# Point mutations in a minibinder against an OmpR/PhoB-type domain

The target is an OmpR/PhoB-type domain-containing protein from Actinomycetes, and the sequence used here may represent a single domain of it.

Target sequence: MEDYVTKPLRITEVLARVQGLLRGRDHERDANTPRYGDLVLDDTTCCATRGIRPLDLTPAEYRLLRHLLANAGRVLSKEQISRLVWGEFRAGQAIEKLVERLRNKVHEEGPELIHTRRGFGYWLGHQE

The site spans several helices and the adjoining loops and strand, mixing patches of nonpolar surface with charged side chains, most of them basic. The binder is a helical miniprotein of 85 residues.

Starting binder sequence: SLSRRELWAIKEALDDILVSAYEIESEEDFNRLLSRLYEARRRYPDRVVVQEMVAYAERSKRNGIDLKALRKEFARYIDGFPRRQ

Folding the sequences together gives this model.
């Protein structure tokens, strides 16, 4: 919606933005440009790249990747993914398919980053 | 010709339809999926991806519903969008 008169920002909104920038020194924790290695997301444009390769993600795939990245190294269950991606319970087979579609796009080139922990869920990271 | 916002909204609608296909447990659920597809066609009448999904769902209903095939074909149509539009 690019549609109406620009409203003034509240002080609290400005301070939150400044605090987000200061906490972004790690780059992998930047509120607007989350990253893990060469995997970079841009929340402003909802675009994702791996190295120089753009990832053609759907909105659900983007949200899934965003939350996997925010929880890098931690296993997210299908139930957690459903809530994070859609805000509600969705069928487990739909979650499996969403992960498969995302994995195929992310892993087209480069080392595998999205992994299955059978019986528990999915996680993003480097395997040792 | 499509704005980035419009393209994102269409992809969101198609994602929801695909997820709904995995939630079909009855003929009533299938008919609800068809209704969602018809609504998508009304909203995006010129989108080939929507037209193809509607046509496939209608054929599936006529020829006997195969949910595994439906889900596979819906994913394929969505993955081809917008390149084939």
């Amino acid at each position: 919606m690019e549609d109406y008169v620009t409203k003034p920002l509240r002080i609290t909104e400005v301070l939150a933005r400044v605090q987000g920038l200061l906490r972004g020194r790690d780059h992998e924790r930047d509120a607007n440009t989350p990253r893990y290695g060469d995997l970079v997301l841009d929340d402003t444009t909802c675009c994702a790249t791996r190295g120089i390769r753009p990832l053609d993600l759907t909105p659900a795939e983007y949200r899934l990747l965003r939350h996997l990245l925010a929880n890098a190294g931690r296993v997210l269950s299908k139930e957690q993914i459903s809530r994070l991606v859609w805000g509600e319970f969705r069928a487990g087979q739909a979650i499996e398919k969403l992960v498969e579609r995302l994995r195929n796009k992310v892993h087209e080139e480069g080392p595998e980053l999205i992994h299955t922990r059978r019986g528990f869920g999915y996680w993003l990271g480097h395997q040792e | 010709s499509l704005s980035r916002r419009e393209l994102w909204a269409i992809k969101e609608a198609l994602d929801d339809i695909l997820v709904s296909a995995y939630e079909i447990e009855s003929e009533e659920d299938f008919n609800r999926l068809l209704s969602r597809l018809y609504e998508a066609r009304r909203r995006y009448p010129d989108r080939v991806v929507v037209q193809e999904m509607v046509a496939y769902a209608e054929r599936s209903k006529r020829n006997g519903i195969d949910l595994k095939a439906l889900r596979k074909e819906f994913a394929r149509y969505i993955d081809g969008f917008p390149r084939r539009q």

Nothing here is measured: all structures and effects on binding are computed predictions.

In the starting model, binder helix 1 lies across the site. Near its beginning, Trp8 rests against target Cys46, Thr58, Pro59 and Tyr62, and Lys11 pairs with target Asp56. Binder Glu12 and Asp15 form salt bridges with target Arg63 and Arg101, respectively, while binder Asp16 and Glu23 both engage target Arg90. Binder Val19 meets target Trp86, Arg90 and Ala94, and binder Tyr22 lies against target Gln93, Ala94 and Lys97.

Each mutant is built on and compared with the baseline, meaning the best design up to that point.

## R5D

Under R5D, the predicted affinity of the binder moves sharply downward. Arg5, in binder helix 1, lies against target Met1, whereas the aspartate mutant cannot be placed reliably on the target. The mutation shortens the side chain and reverses its charge, and either could matter, although the Met1 contact seems too modest to explain so large a loss. The starting design remains the baseline.

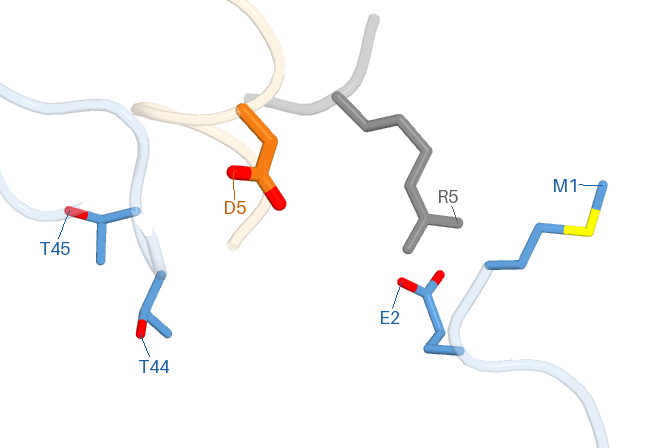
R5D laid onto the baseline pose near target Met1, Glu2, Thr44 and Thr45, with the old side chain in gray, the new one in orange and target residues in blue. In every panel, a dashed line is a polar contact in that particular model; some don't hold up in repeat predictions, and the text doesn't count them.

## L18Q

Bearing the L18Q substitution, the binder is predicted to bind much less strongly. Leu18 of helix 1 only grazes target Arg101, yet with glutamine there the model finds no dependable binding arrangement. Direct contact accounts for little of this. The leucine may instead support the binder's own hydrophobic packing, which a polar amide would do poorly. Leu18 is retained.

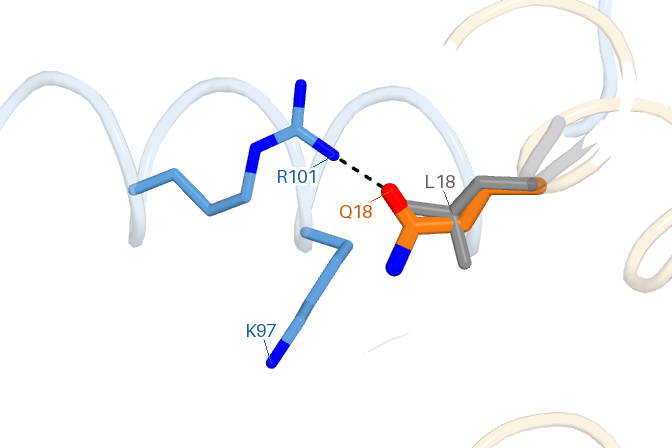
L18Q with target Lys97 and Arg101.

## E12D

E12D amounts to a major downgrade to computed binding. Glu12, in binder helix 1, sits against target Pro59 and forms a salt bridge with target Arg63, and aspartate preserves both interactions.

The differences appear elsewhere. Binder Lys11 loses its salt bridge to target Asp56, binder Val19 leaves target Ala94, and binder Asp16 approaches the like-charged target Glu88. On the other hand, binder Glu23 gains packing against target Ala91, and binder Asp79 is no longer close to target Glu61. One reading is that the shorter acid reaches Arg63 only at the expense of the wider fit. The mutation is not kept.

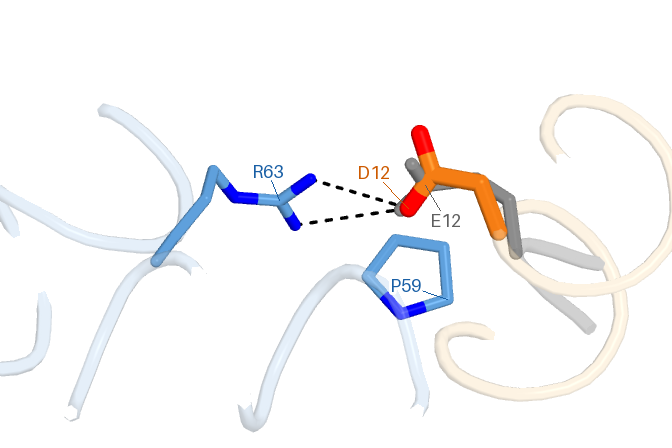
E12D with target Pro59 and Arg63.

## E12M

The E12M mutant, set against the baseline, is predicted to be a far weaker binder. Methionine still covers target Pro59 but cannot form the salt bridge with target Arg63, and binder Trp8 loses contact with target Thr58. A side chain of roughly glutamate's length thus appears insufficient without the charge. The baseline is unchanged.

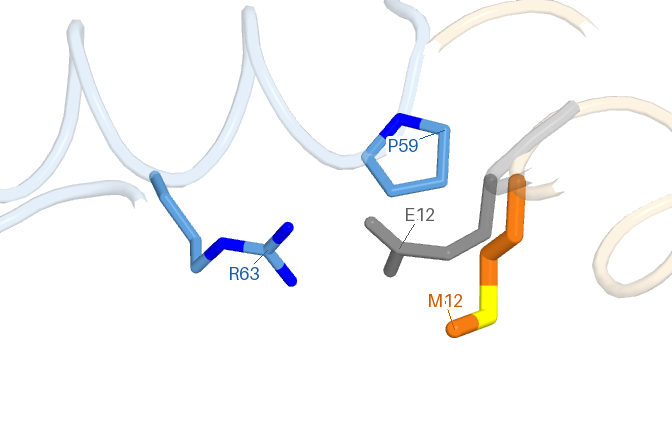
E12M with target Pro59 and Arg63.

## Y56K

Under Y56K, the modelled affinity hardly moves. Position 56 lies in binder helix 3, where neither tyrosine nor lysine makes a lasting contact with the target, which probably explains the tolerance. Binder Glu23 picks up packing against target Ala91 without evident benefit, and the mutation is not carried forward.

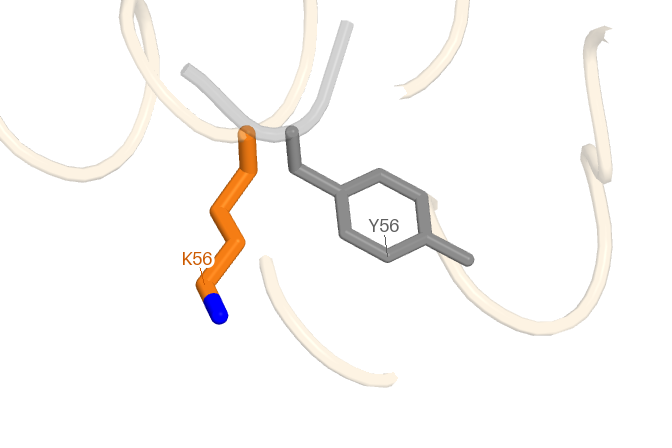
Y56K, with no target residue near enough to be drawn.

## W8L

With the W8L substitution, the binder is expected to hold the target much less strongly. The indole of Trp8, in helix 1, spreads across target Cys46, Thr58, Pro59 and Tyr62, and the leucine mutant yields no convincing complex. Leucine is also hydrophobic, so the loss suggests that this patch needs the breadth and flatness of a large ring. Trp8 stays.

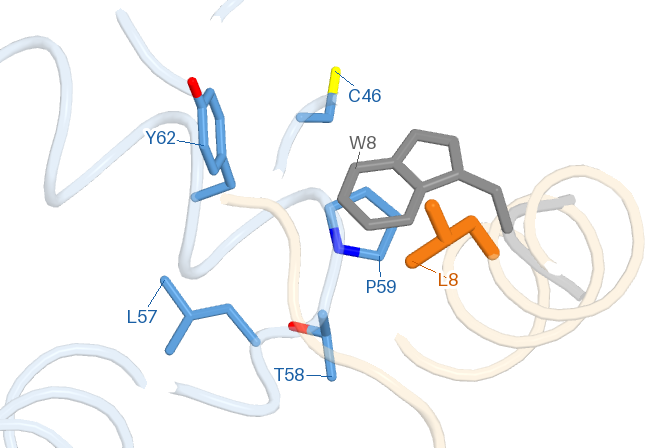
W8L laid onto the baseline pose, with target Cys46, Leu57, Thr58, Pro59 and Tyr62.

## D79R

D79R is a severe downgrade to predicted binding. Asp79, in binder helix 4, lies near the like-charged target Glu61 but also forms a salt bridge with target Arg101. Arginine could in principle pair with Glu61, yet the mutant has no well-defined position on the target. With target Arg101 and Lys105 nearby, this region plausibly favors an acid overall. The mutation is discarded.

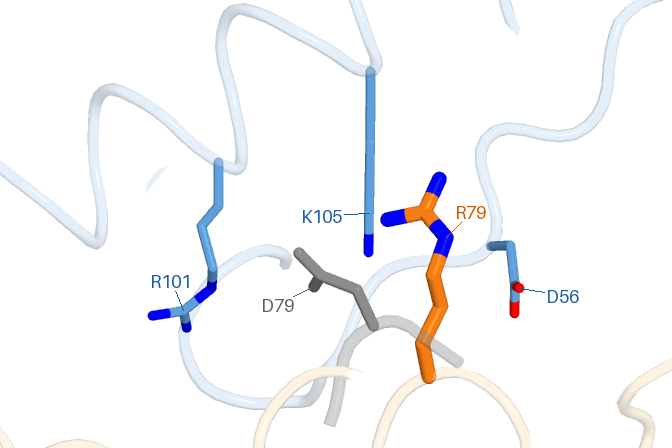
D79R with target Asp56, Arg101 and Lys105.

## E23F

Compared with the baseline, the E23F mutant is computed to be a much weaker binder. Glu23, late in binder helix 1, forms a salt bridge with target Arg90 and a hydrogen bond to the backbone of target Ala91. A phenyl ring can make neither, and the model no longer settles on a bound arrangement. The carboxylate probably fastens this part of the helix to the target loop, and it is retained.

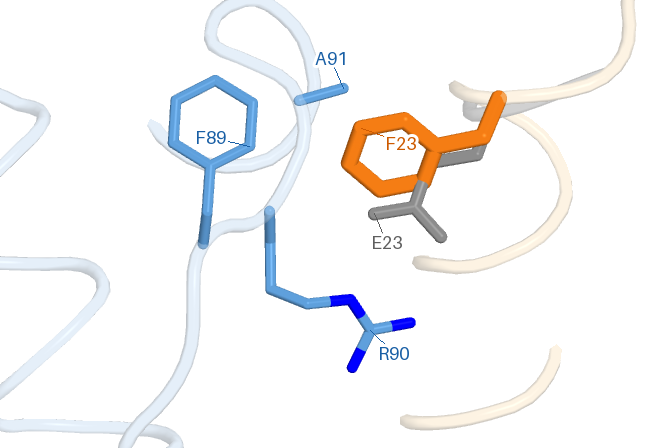
E23F laid onto the baseline pose, with target Phe89, Arg90 and Ala91.

## E12S

Under E12S, predicted affinity falls steeply. Where binder Glu12 engages target Pro59 and Arg63, serine leaves the placement of the whole binder uncertain. Being small and neutral, it presumably offers little surface to the proline and no countercharge to the arginine. The baseline keeps Glu12.

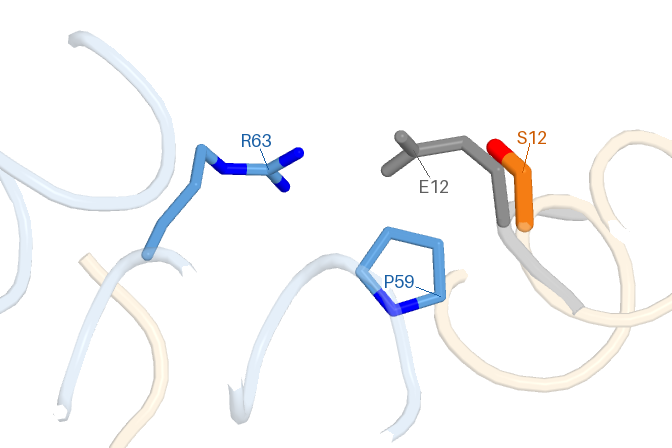
E12S laid onto the baseline pose, with target Pro59 and Arg63.

## E12N

Bearing E12N, the binder is modelled as binding far less strongly. Asparagine maintains the contact with target Pro59, but the salt bridge to target Arg63 is gone. Together with the aspartate, methionine and serine mutants, this suggests that binder position 12 needs both a negative charge and the reach of glutamate. The starting design is still the baseline.

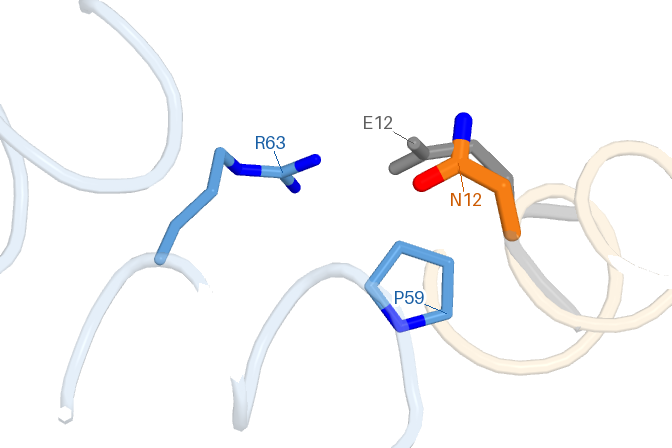
E12N with target Pro59 and Arg63.

## K11L

K11L amounts to an upgrade to predicted binding. Lys11, in binder helix 1, forms a salt bridge with target Asp56 and leans on target Pro59. Leucine gives up the salt bridge and keeps the proline contact. Elsewhere, binder Arg83 gains a hydrogen bond to the backbone of target Asp56 while nearing the like-charged target Lys105. Binder Asp15 and Val19 lose their packing against target Ala60 and Ala94, respectively.

A branched hydrocarbon may suit the proline ring better than a flexible lysine does, and exposed salt bridges often contribute little because water competes for both partners. The mixed contact changes leave this explanation tentative. K11L is carried forward as the new baseline.

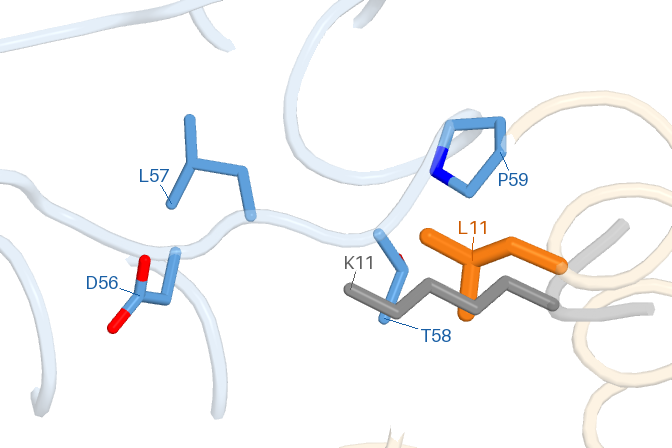
K11L with target Asp56, Leu57, Thr58 and Pro59.

## P82L

The P82L mutant, set against the K11L baseline, is predicted to be a stronger binder. Pro82, in binder helix 4, has no persistent contact with the target, whereas leucine lies along target Asp56, Leu57 and Thr58. The binder also shifts on the site. Its Arg4 gains a hydrogen bond to the backbone of target Cys46, its Asp15 loses hydrogen bonds to target Thr58 and the Ala60 backbone, and its Arg83 releases the backbone of target Asp56.

The new packing against this loop appears to outweigh the lost hydrogen bonds. Removing proline may also let helix 4 take a more regular shape. The baseline becomes K11L+P82L.

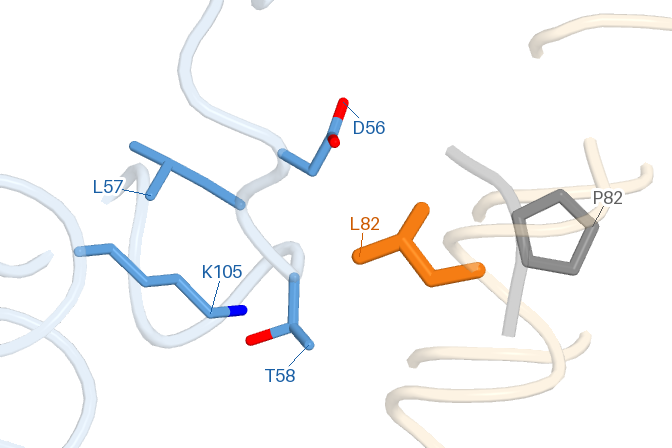
P82L, with the previous binder laid onto the new pose beside target Asp56, Leu57, Thr58 and Lys105.

## E39Q

Under E39Q, the computed affinity drops a long way. Glu39, in binder helix 2, does not consistently touch the target, yet the glutamine mutant gives no trustworthy model of the complex. The interface contacts do not explain this result, although an effect on the binder's fold or net charge is possible. Glu39 is retained.

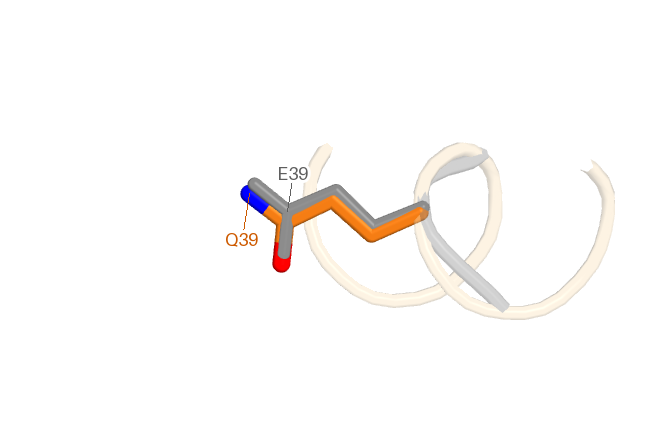
E39Q laid onto the baseline pose, with no target residue near enough to be drawn.

## L82K

Carrying L82K, the binder is expected to bind much less strongly. Leu82 of helix 4 fits against target Asp56, Leu57 and Thr58, while lysine only brushes the first two and forms no salt bridge with the aspartate. Binder Asp15 recovers its hydrogen bonds to target Thr58 and the Ala60 backbone, and binder Arg4 loses its bond to the backbone of target Cys46.

Both proline and lysine fare worse than leucine, even with those Asp15 bonds in place, which points to nonpolar packing against the loop as the useful feature. Leu82 remains in the baseline.

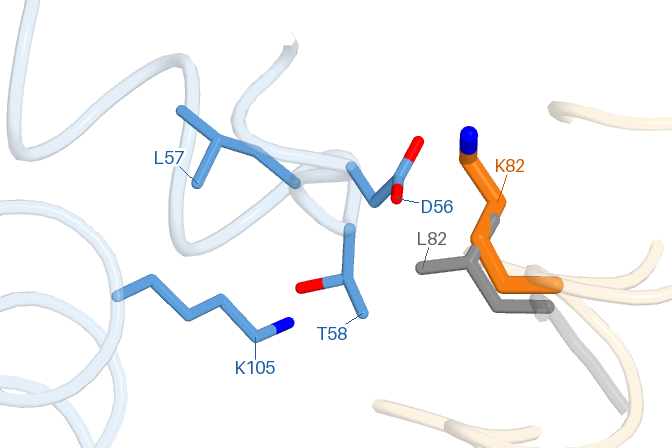
L82K with target Asp56, Leu57, Thr58 and Lys105.

## R36S

R36S is a large downgrade to modelled binding. Arg36, in binder helix 2, sits close to target Arg90, so removing its charge might seem to relieve a repulsion. Instead, the serine mutant cannot be positioned with any certainty, a result the contacts leave unexplained. The arginine may help organize the acidic side chains of binder helix 1 around Arg90. The mutation is not kept.

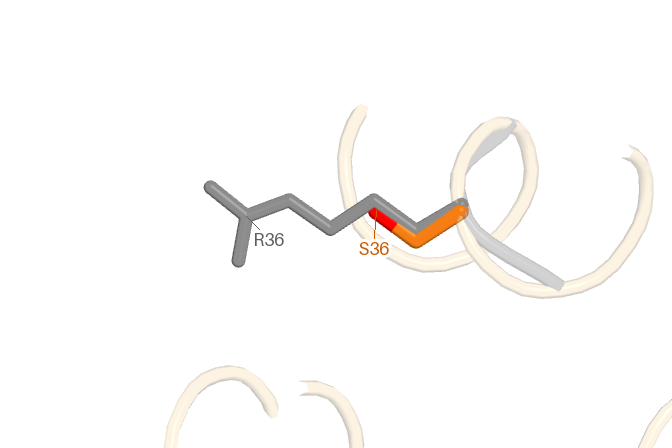
R36S laid onto the baseline pose, with no target residue near enough to be drawn.

## E12D on the K11L+P82L background

Set against the K11L+P82L baseline, the E12D mutant is predicted to be a far weaker binder. Binder Glu12 still engages target Pro59 and Arg63 in this baseline. Aspartate preserves those contacts in the starting design, but here it produces no reliable complex. The loss on both backgrounds supports the inference that side-chain length matters alongside charge. Glu12 is retained.

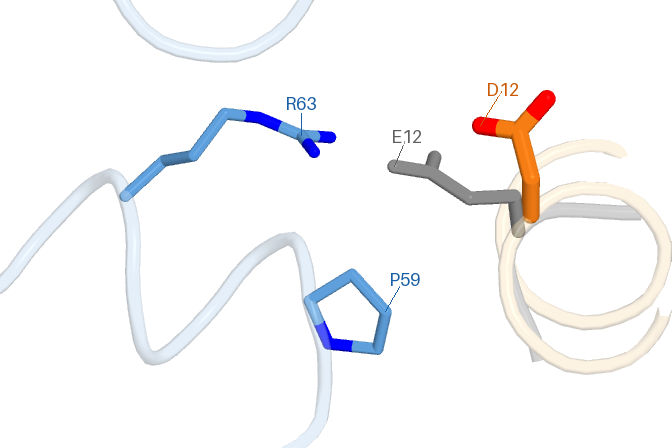
E12D laid onto the K11L+P82L pose, with target Pro59 and Arg63.

## The resulting design and its interface

The best design overall is K11L+P82L, which is predicted to bind more strongly than the starting design and has a confidently modelled interface.

Final binder sequence: SLSRRELWAILEALDDILVSAYEIESEEDFNRLLSRLYEARRRYPDRVVVQEMVAYAERSKRNGIDLKALRKEFARYIDGFLRRQ

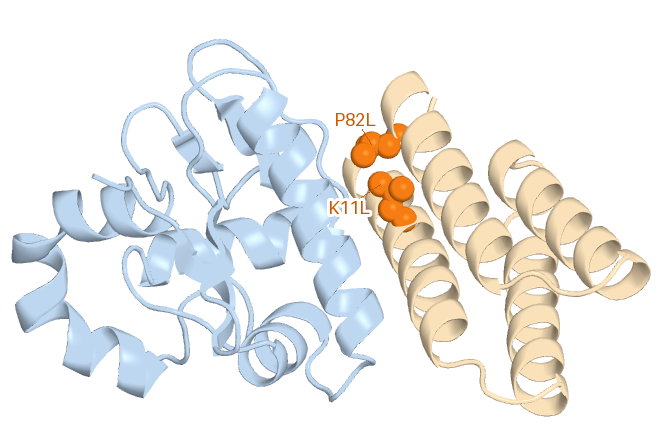
The whole final complex, with the target in pale blue, the binder in pale orange and the side chains changed by K11L+P82L as orange spheres.

The predictions favor a binder that presents acidic side chains to the basic residues of this site. On helix 1, Glu12 pairs with target Arg63, while Asp16 and Glu23 pair with target Arg90. Glutamate is strongly preferred at position 12 over every replacement tried, and at position 23 over phenylalanine. On helix 4, Asp79 pairs with target Lys105 in the final model. That model also shows hydrogen bonds from binder Asp15 to target Trp86 and from binder Ser20 to target Arg90, along with packing by binder Val19 and Tyr22, although positions 15, 16, 19, 20 and 22 are untested.

The predictions also favor nonpolar cover for the target surface around Pro59. This comes from a broad aromatic ring at binder position 8, a leucine at position 11 against the proline itself, and a leucine at position 82 against the target loop from Asp56 to Thr58.

The changes to avoid in the binder, by the same predictions, are shortening or neutralizing Glu12, trading Glu23 for an aromatic residue, shrinking Trp8, and placing a positive charge at position 79 or 82. Binder Arg5, Leu18, Arg36 and Glu39 are also best kept, since the one replacement tried at each carries a large predicted cost even though their target contacts are slight, absent or seemingly unfavorable.